Nanobody recognition of a papillomavirus E6 protein

The target is protein E6 of human papillomavirus 17.

Target sequence: MDRPKPQTVRELADTLCIPLVDILLPCRFCNRFLAYIELVAFDLKGLQLIWTEEDFVFACCSSCAYATAQYEFSKFYEQSVSGRELEEIEHKPIGEIPIRCKFCLKKLDLLEKLDTCYRHQQFHKVRRNWKGLCRHCGSIG

Starting nanobody, numbered sequentially along the chain: QLQLVESGGGLVQAGGSMRLSCAASRNIGLYYMGWHRQAPGKQRELVAKITILKPDYADSVKGRFTISRDNTKNTVYLQMNSLKVEDTAVYYCAARDYRDSAPYWGQGTQVTVSS

Predicted starting complex, target first:
């Protein structure tokens, strides 16, 4: 309550003094435990743990992340803009604007943001958040 | 299935101390762990619980009892100090997570405090 709650799987493992391979961390949406590779991927994607008011903790499995991203996009899409337009709207350089992949919710790094701009692709406003395309989901086509 | 085995109970004089242990059959780091007790003729009552982040105690034991966990040993402890005759009960270890509506229970360990 007074201390910040862990937001990554690595932070949680450290707090609990448990090796990552022993973590039984459920998905918030389907209650399935995340496999080891999903735990590693969760942190690599920059996703944040979900804490309930009763201090239970959840992650999001890959399937539910994709499903959530698709639902969010279909339901709450607002507009698509270029990188230049995005910087004008937010009054910030693109490297300082939080952007997540529209398919897998991975937090985009600077190179992914710049590649989107270089390729003249657009960013999408979805429920007060910006979405783009990560290198993995972009390479699938 | 999660299995819980309590140990450490017995007879102790009032004012004394006792430490209970609860060994779990698998990793308990993401469980709420707790100790309950049931005195003869009374309802089972919560004594102490420890969430993923912090402990919480019944008013009747605050300052006298300390719950702790060692996730590397899959074990939860209850350190009981300044014991009183009214602490006499069967003490049960319990485990709960968000997905389960009913807790897992141990078999209990008897604690008897003599005057």
């Amino acid at each position: 309550m007074d201390r910040p709650k862990p937001q990554t799987v690595r932070e949680l493992a450290d707090t609990l003094c448990i090796p990552l391979v022993d973590i039984l961390l459920p998905c918030r949406f389907c209650n399935r435990f995340l496999a080891y590779i999903e735990l590693v991927a969760f942190d690599l994607k920059g996703l944040q743990l979900i804490w309930t008011e009763e201090d239970f903790v959840f992650a999001c499995c890959s399937s539910c992340a994709y499903a959530t991203a698709q639902y969010e996009f279909s339901k709450f899409y607002e507009q698509s803009v270029s990188g230049r337009e995005l910087e004008e709207i937010e009054h910030k350089p693109i490297g300082e604007i939080p952007i997540r992949c529209k398919f897998c919710l991975k937090k985009l790094d600077l190179l992914e943001k710049l590649d989107t701009c270089y390729r003249h692709q657009q960013f999408h406003k979805v429920r007060r958040n910006w979405k783009g395309l990560c290198r993995h989901c972009g390479s699938i086509g | 299935q999660l299995q819980l085995v309590e140990s450490g109970g017995g007879l102790v004089q009032a004012g004394g101390s006792m430490r209970l242990s609860c060994a779990a059959s698998r990793n308990i780091g993401l469980y709420y762990m707790g100790w309950h007790r049931q005195a003869p003729g009374k309802q089972r009552e919560l004594v102490a619980k420890i969430t993923i982040l912090k402990p919480d105690y019944a008013d009747s034991v605050k300052g006298r009892f300390t719950i702790s966990r060692d996730n590397t040993k899959n074990t939860v402890y209850l350190q009981m100090n300044s014991l009183k005759v009214e602490d006499t009960a069967v003490y049960y270890c319990a485990a709960r997570d968000y997905r389960d509506s009913a807790p897992y229970w141990g078999q209990g360990t008897q604690v008897t405090v003599s005057s």

All structures and changes in binding described here are computed predictions, not measurements.

The first variant carries Y32N in the binder's CDR1 loop, where tyrosine rests against target F56. Given this replacement, the binder will likely bind far better. Asparagine keeps that contact and adds a hydrogen bond to the backbone of target E54, a plausible source of the gain. This variant becomes the incumbent, the best design so far, on which the next is built.

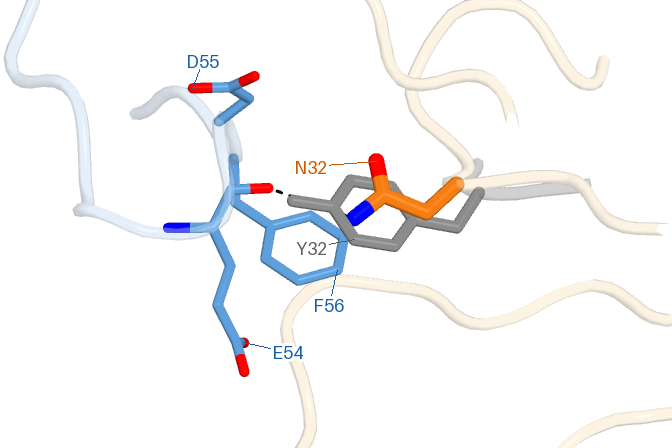
Y32N beside target E54, D55 and F56, with the old side chain gray, the new one orange and target residues blue. In every panel, a dashed line is a polar contact in that particular model; only those that persist from model to model count as bonds in the text.

N32V+T51K replaces that asparagine along with a CDR2 threonine that hydrogen-bonds to target D55. The predicted verdict is strongly destabilizing for binding, and the incumbent stays. Valine still touches target F56 and lysine touches target D55, but both hydrogen bonds disappear. Either loss could be responsible.

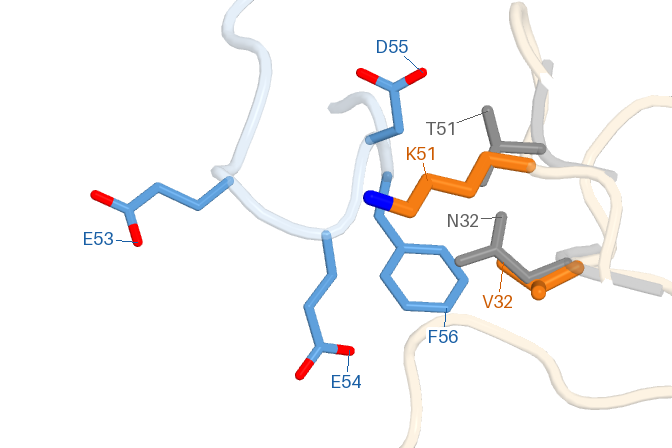
N32V+T51K with target E53, E54, D55 and F56.

Y98P replaces a CDR3 tyrosine lying against target P26, N31, F56 and F58. Placed in the incumbent, it leaves predicted binding about where it was and is not kept. Proline retains only the F56 contact, but new contacts from binder N27, L30 and R99 may compensate.

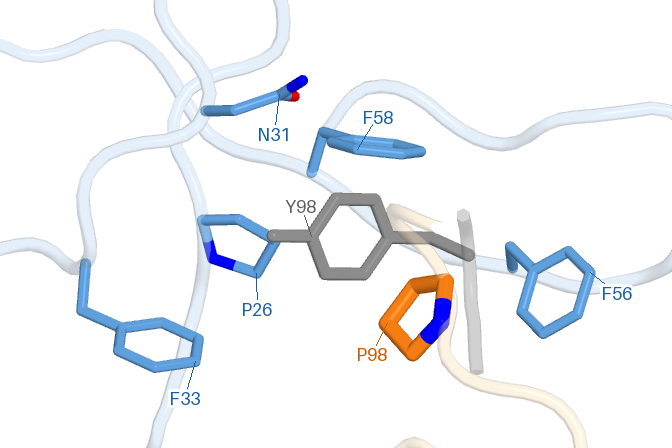
Y98P with target P26, N31, F33, F56 and F58.

L53Y changes a CDR2 leucine nestled among target K5, W51 and D55. The binder bearing it is predicted to fall far short of the incumbent and is set aside. Tyrosine contacts target D2, R3 and K5 and hydrogen-bonds to the R3 backbone, but leaves W51 and D55, while binder K54 loses its salt bridge to target D55. The ring probably fits poorly in the space leucine fills.

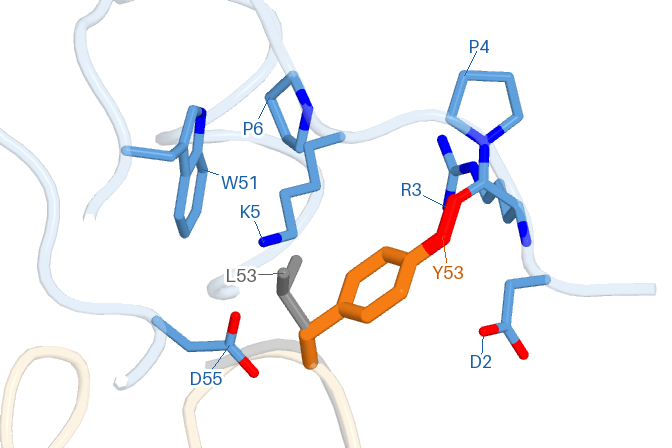
L53Y with target D2, R3, K5, W51 and D55.

D97F+Y98F alters a CDR3 aspartate that grazes target F56, and the tyrosine against target P26, N31, F56 and F58. With this pair the binder will likely bind much as before, so the incumbent stands. F97 reaches target F33 and F98 keeps the tyrosine's partners, suggesting that the hydroxyl is dispensable.

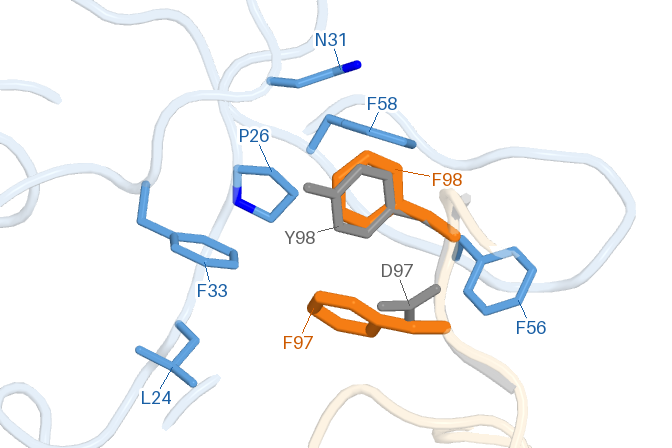
D97F+Y98F with target P26, N31, F33, F56 and F58.

L53R+K54L replaces the leucine beside target K5, W51 and D55, and the lysine paired with D55. The computed verdict is a large loss of binding, and the pair is dropped. The binder cannot be placed reliably, so contacts offer no explanation. Arginine may be unwelcome near the positive target K5, and leucine cannot form the salt bridge.

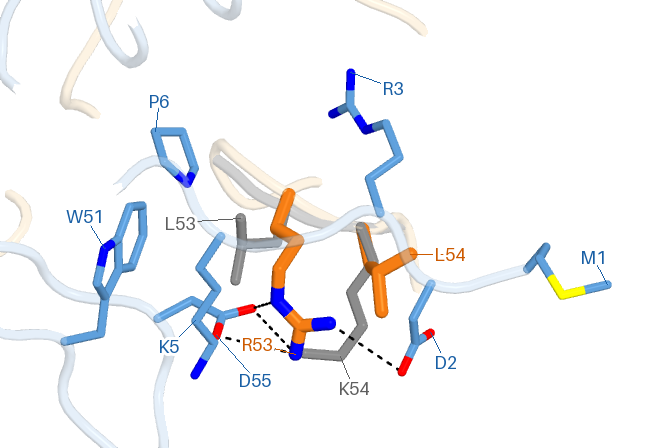
L53R+K54L with target D2, K5, W51 and D55.

P55T changes a CDR2 proline that has no lasting contact with the target. In the incumbent, it shifts predicted binding favorably and is carried forward. Threonine only brushes target M1 and D2, but binder L53 gains a backbone-to-backbone hydrogen bond with target R3, and binder K54 meets target D2. Removing proline's constraint may let the loop settle against the target's N-terminus.

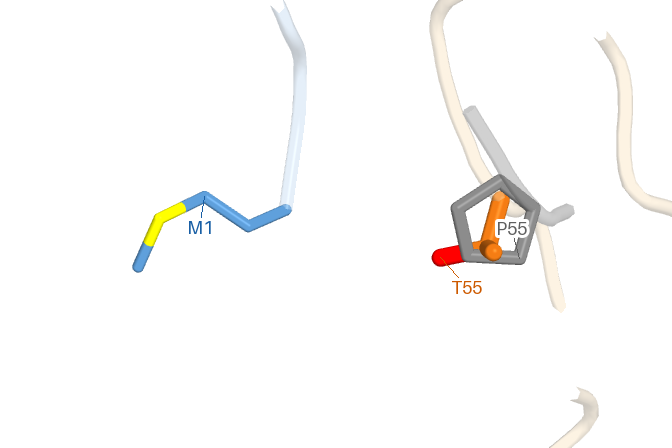
P55T with target M1.

N32F+I52E replaces the asparagine bonded to the backbone of target E54, and a CDR2 isoleucine touching target L12, L16 and W51. This binder is predicted to underperform the incumbent by a wide margin and is discarded. No dependable bound arrangement emerges. Placing a charge on a hydrophobic patch and removing a hydrogen-bonding side chain could both be costly, but their effects cannot be separated.

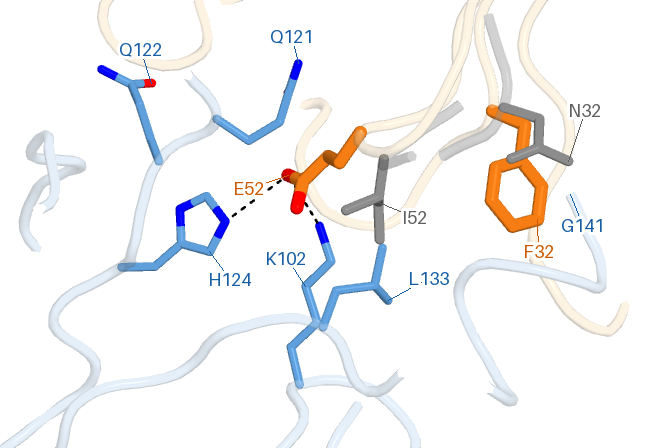
N32F+I52E, with the old binder laid onto the new pose, near target K102, Q121, Q122, H124, L133 and G141.

L53I+R96Y exchanges the leucine among target K5, W51 and D55, and a CDR3 arginine that forms a salt bridge with target E54 and lies against F56. The modelled verdict is neutral for binding, and neither replacement is kept. Isoleucine preserves the leucine's contacts, whereas tyrosine loses the salt bridge and only skims F56. A similar aliphatic side chain thus appears acceptable at position 53, though offsetting effects are possible.

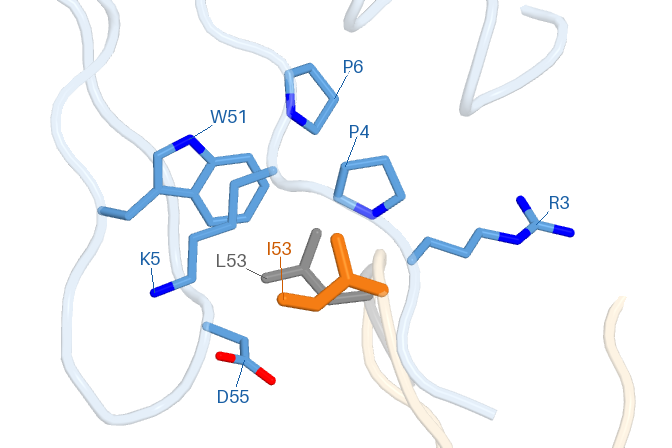
L53I with target R3, K5, W51 and D55.

G29A+S101L changes a CDR1 glycine in faint contact with target L16 and I18, and a CDR3 serine with no regular partner. Together they shift predicted binding slightly for the better, giving a new incumbent. Alanine sits against target L16, and binder N27 gains contact with target L24 and a hydrogen bond to the D22 backbone. L101 finds no steady partner, so the contacts point toward alanine, but neither replacement is tested alone.

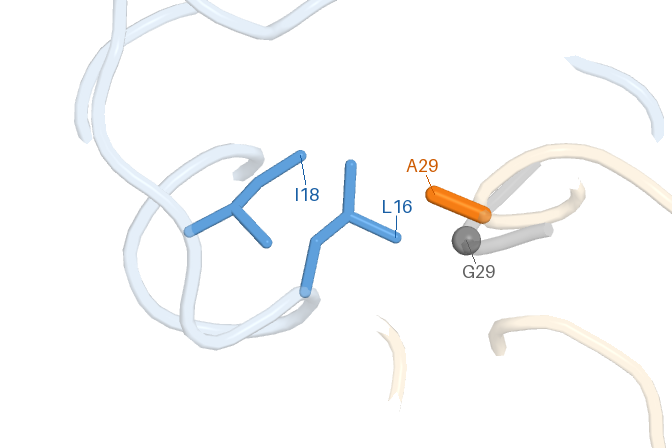
G29A with target L16 and I18.

K54H+D97I replaces the lysine that touches target D2 and pairs with D55, and the aspartate at the edge of target F56. The resulting binder is expected to perform far below the incumbent, which stays. Histidine hydrogen-bonds to target D2 and D55, while isoleucine makes only glancing contacts. The salt bridge is gone, as are the bonds to the backbones of target R3 and D22. A mostly neutral histidine may suit this acidic spot poorly, although D97I could share the blame.

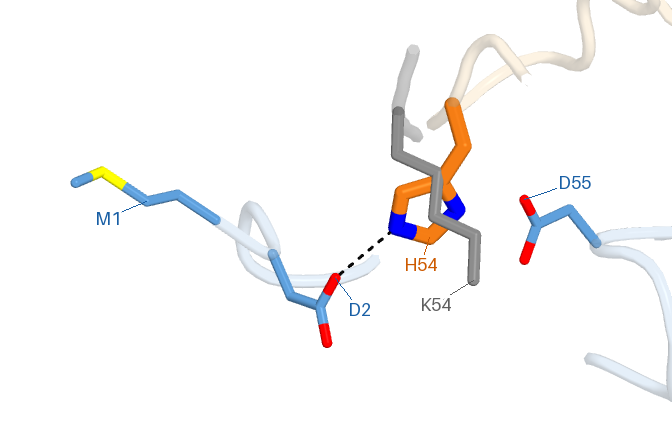
K54H with target M1, D2 and D55.

N27W replaces the CDR1 asparagine that bonds to the backbone of target D22 and touches L24. Given tryptophan, the binder will likely bind about as well, and the incumbent is retained. The ring lies across target I18, I23 and L24, perhaps making up in hydrophobic contact for the lost hydrogen bond.

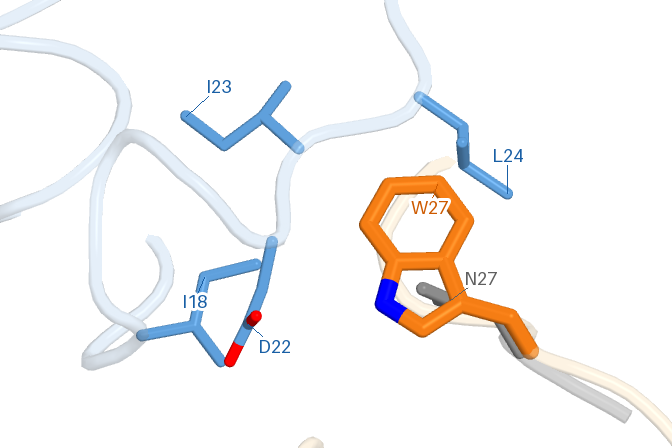
N27W with target I18, D22, I23 and L24.

L53G changes the leucine that contacts target K5, W51 and D55 and bonds through its backbone to R3. The prediction is strongly destabilizing for binding, and leucine stays. Glycine keeps only a marginal contact with D55, and binder R96 loses its salt bridge to target E54. An emptied space and a more flexible loop are likely causes.

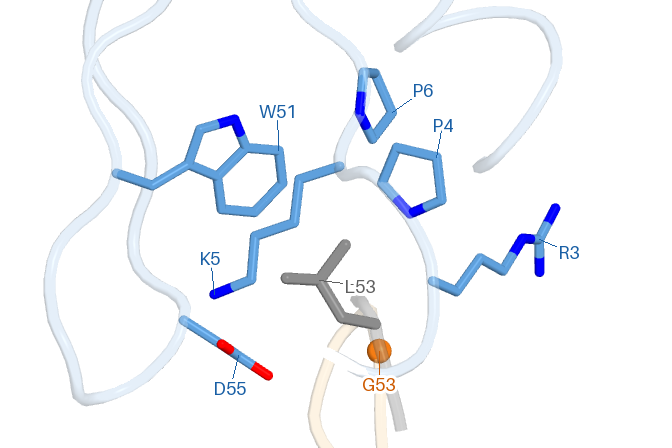
L53G with target R3, K5, W51 and D55.

R96N replaces the arginine paired with target E54 and resting on F56. In the incumbent, it leaves computed binding essentially unchanged and is not adopted. Asparagine scarcely reaches F56, while binder Y98 picks up target N31 and F33. As with the variant containing R96Y, this salt bridge appears expendable.

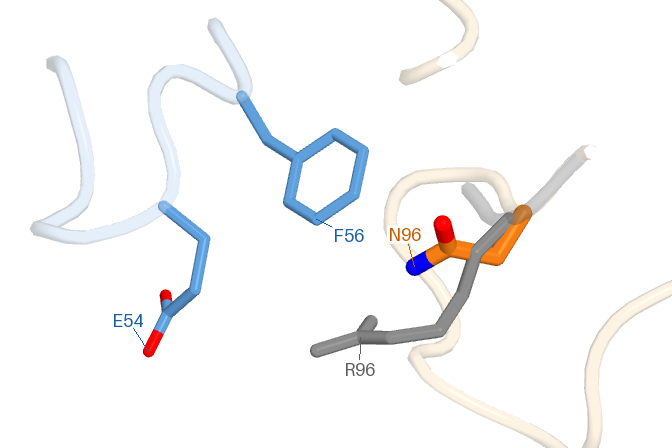
R96N with target E54 and F56.

The best design overall carries Y32N+P55T+G29A+S101L. It is predicted to bind far better than the starting nanobody, and its interface is modelled with confidence.

Final sequence: QLQLVESGGGLVQAGGSMRLSCAASRNIALYNMGWHRQAPGKQRELVAKITILKTDYADSVKGRFTISRDNTKNTVYLQMNSLKVEDTAVYYCAARDYRDLAPYWGQGTQVTVSS

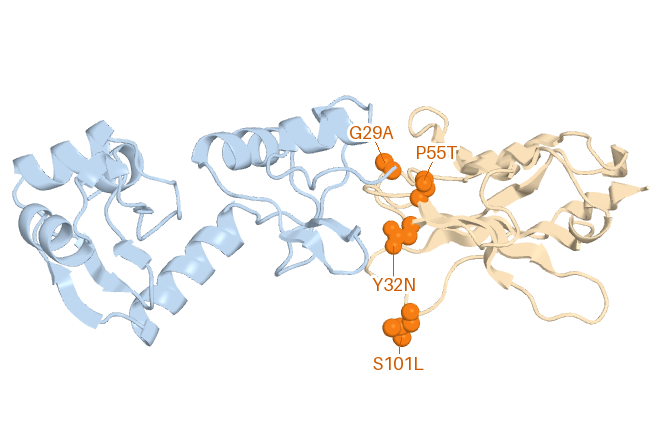
The whole final complex, with the target pale blue, the binder pale orange and side chains that differ from the start as orange spheres.

The predictions favor a binder anchored through CDR1 and CDR2. Position 32 is best served by asparagine, which reaches the backbone of target E54, and position 53 by leucine, or perhaps isoleucine, against target K5 and W51. Paired replacements suggest keeping hydrophobic I52 against target L16 and W51, with hydrogen-bonding T51 and positive K54 facing target D55. Threonine is preferred to proline at binder position 55, and A29 with L101 adds a little. Binder L30 and N71 also contact target L16 but remain untested.

Binder positions 27 and 96 to 98 accept several quite different side chains without predicted gain. What the predictions disfavor is tyrosine or glycine at position 53, and combinations that put charge at 52 or 53, remove the hydrogen bonds at 32 and 51, or give up the lysine at 54.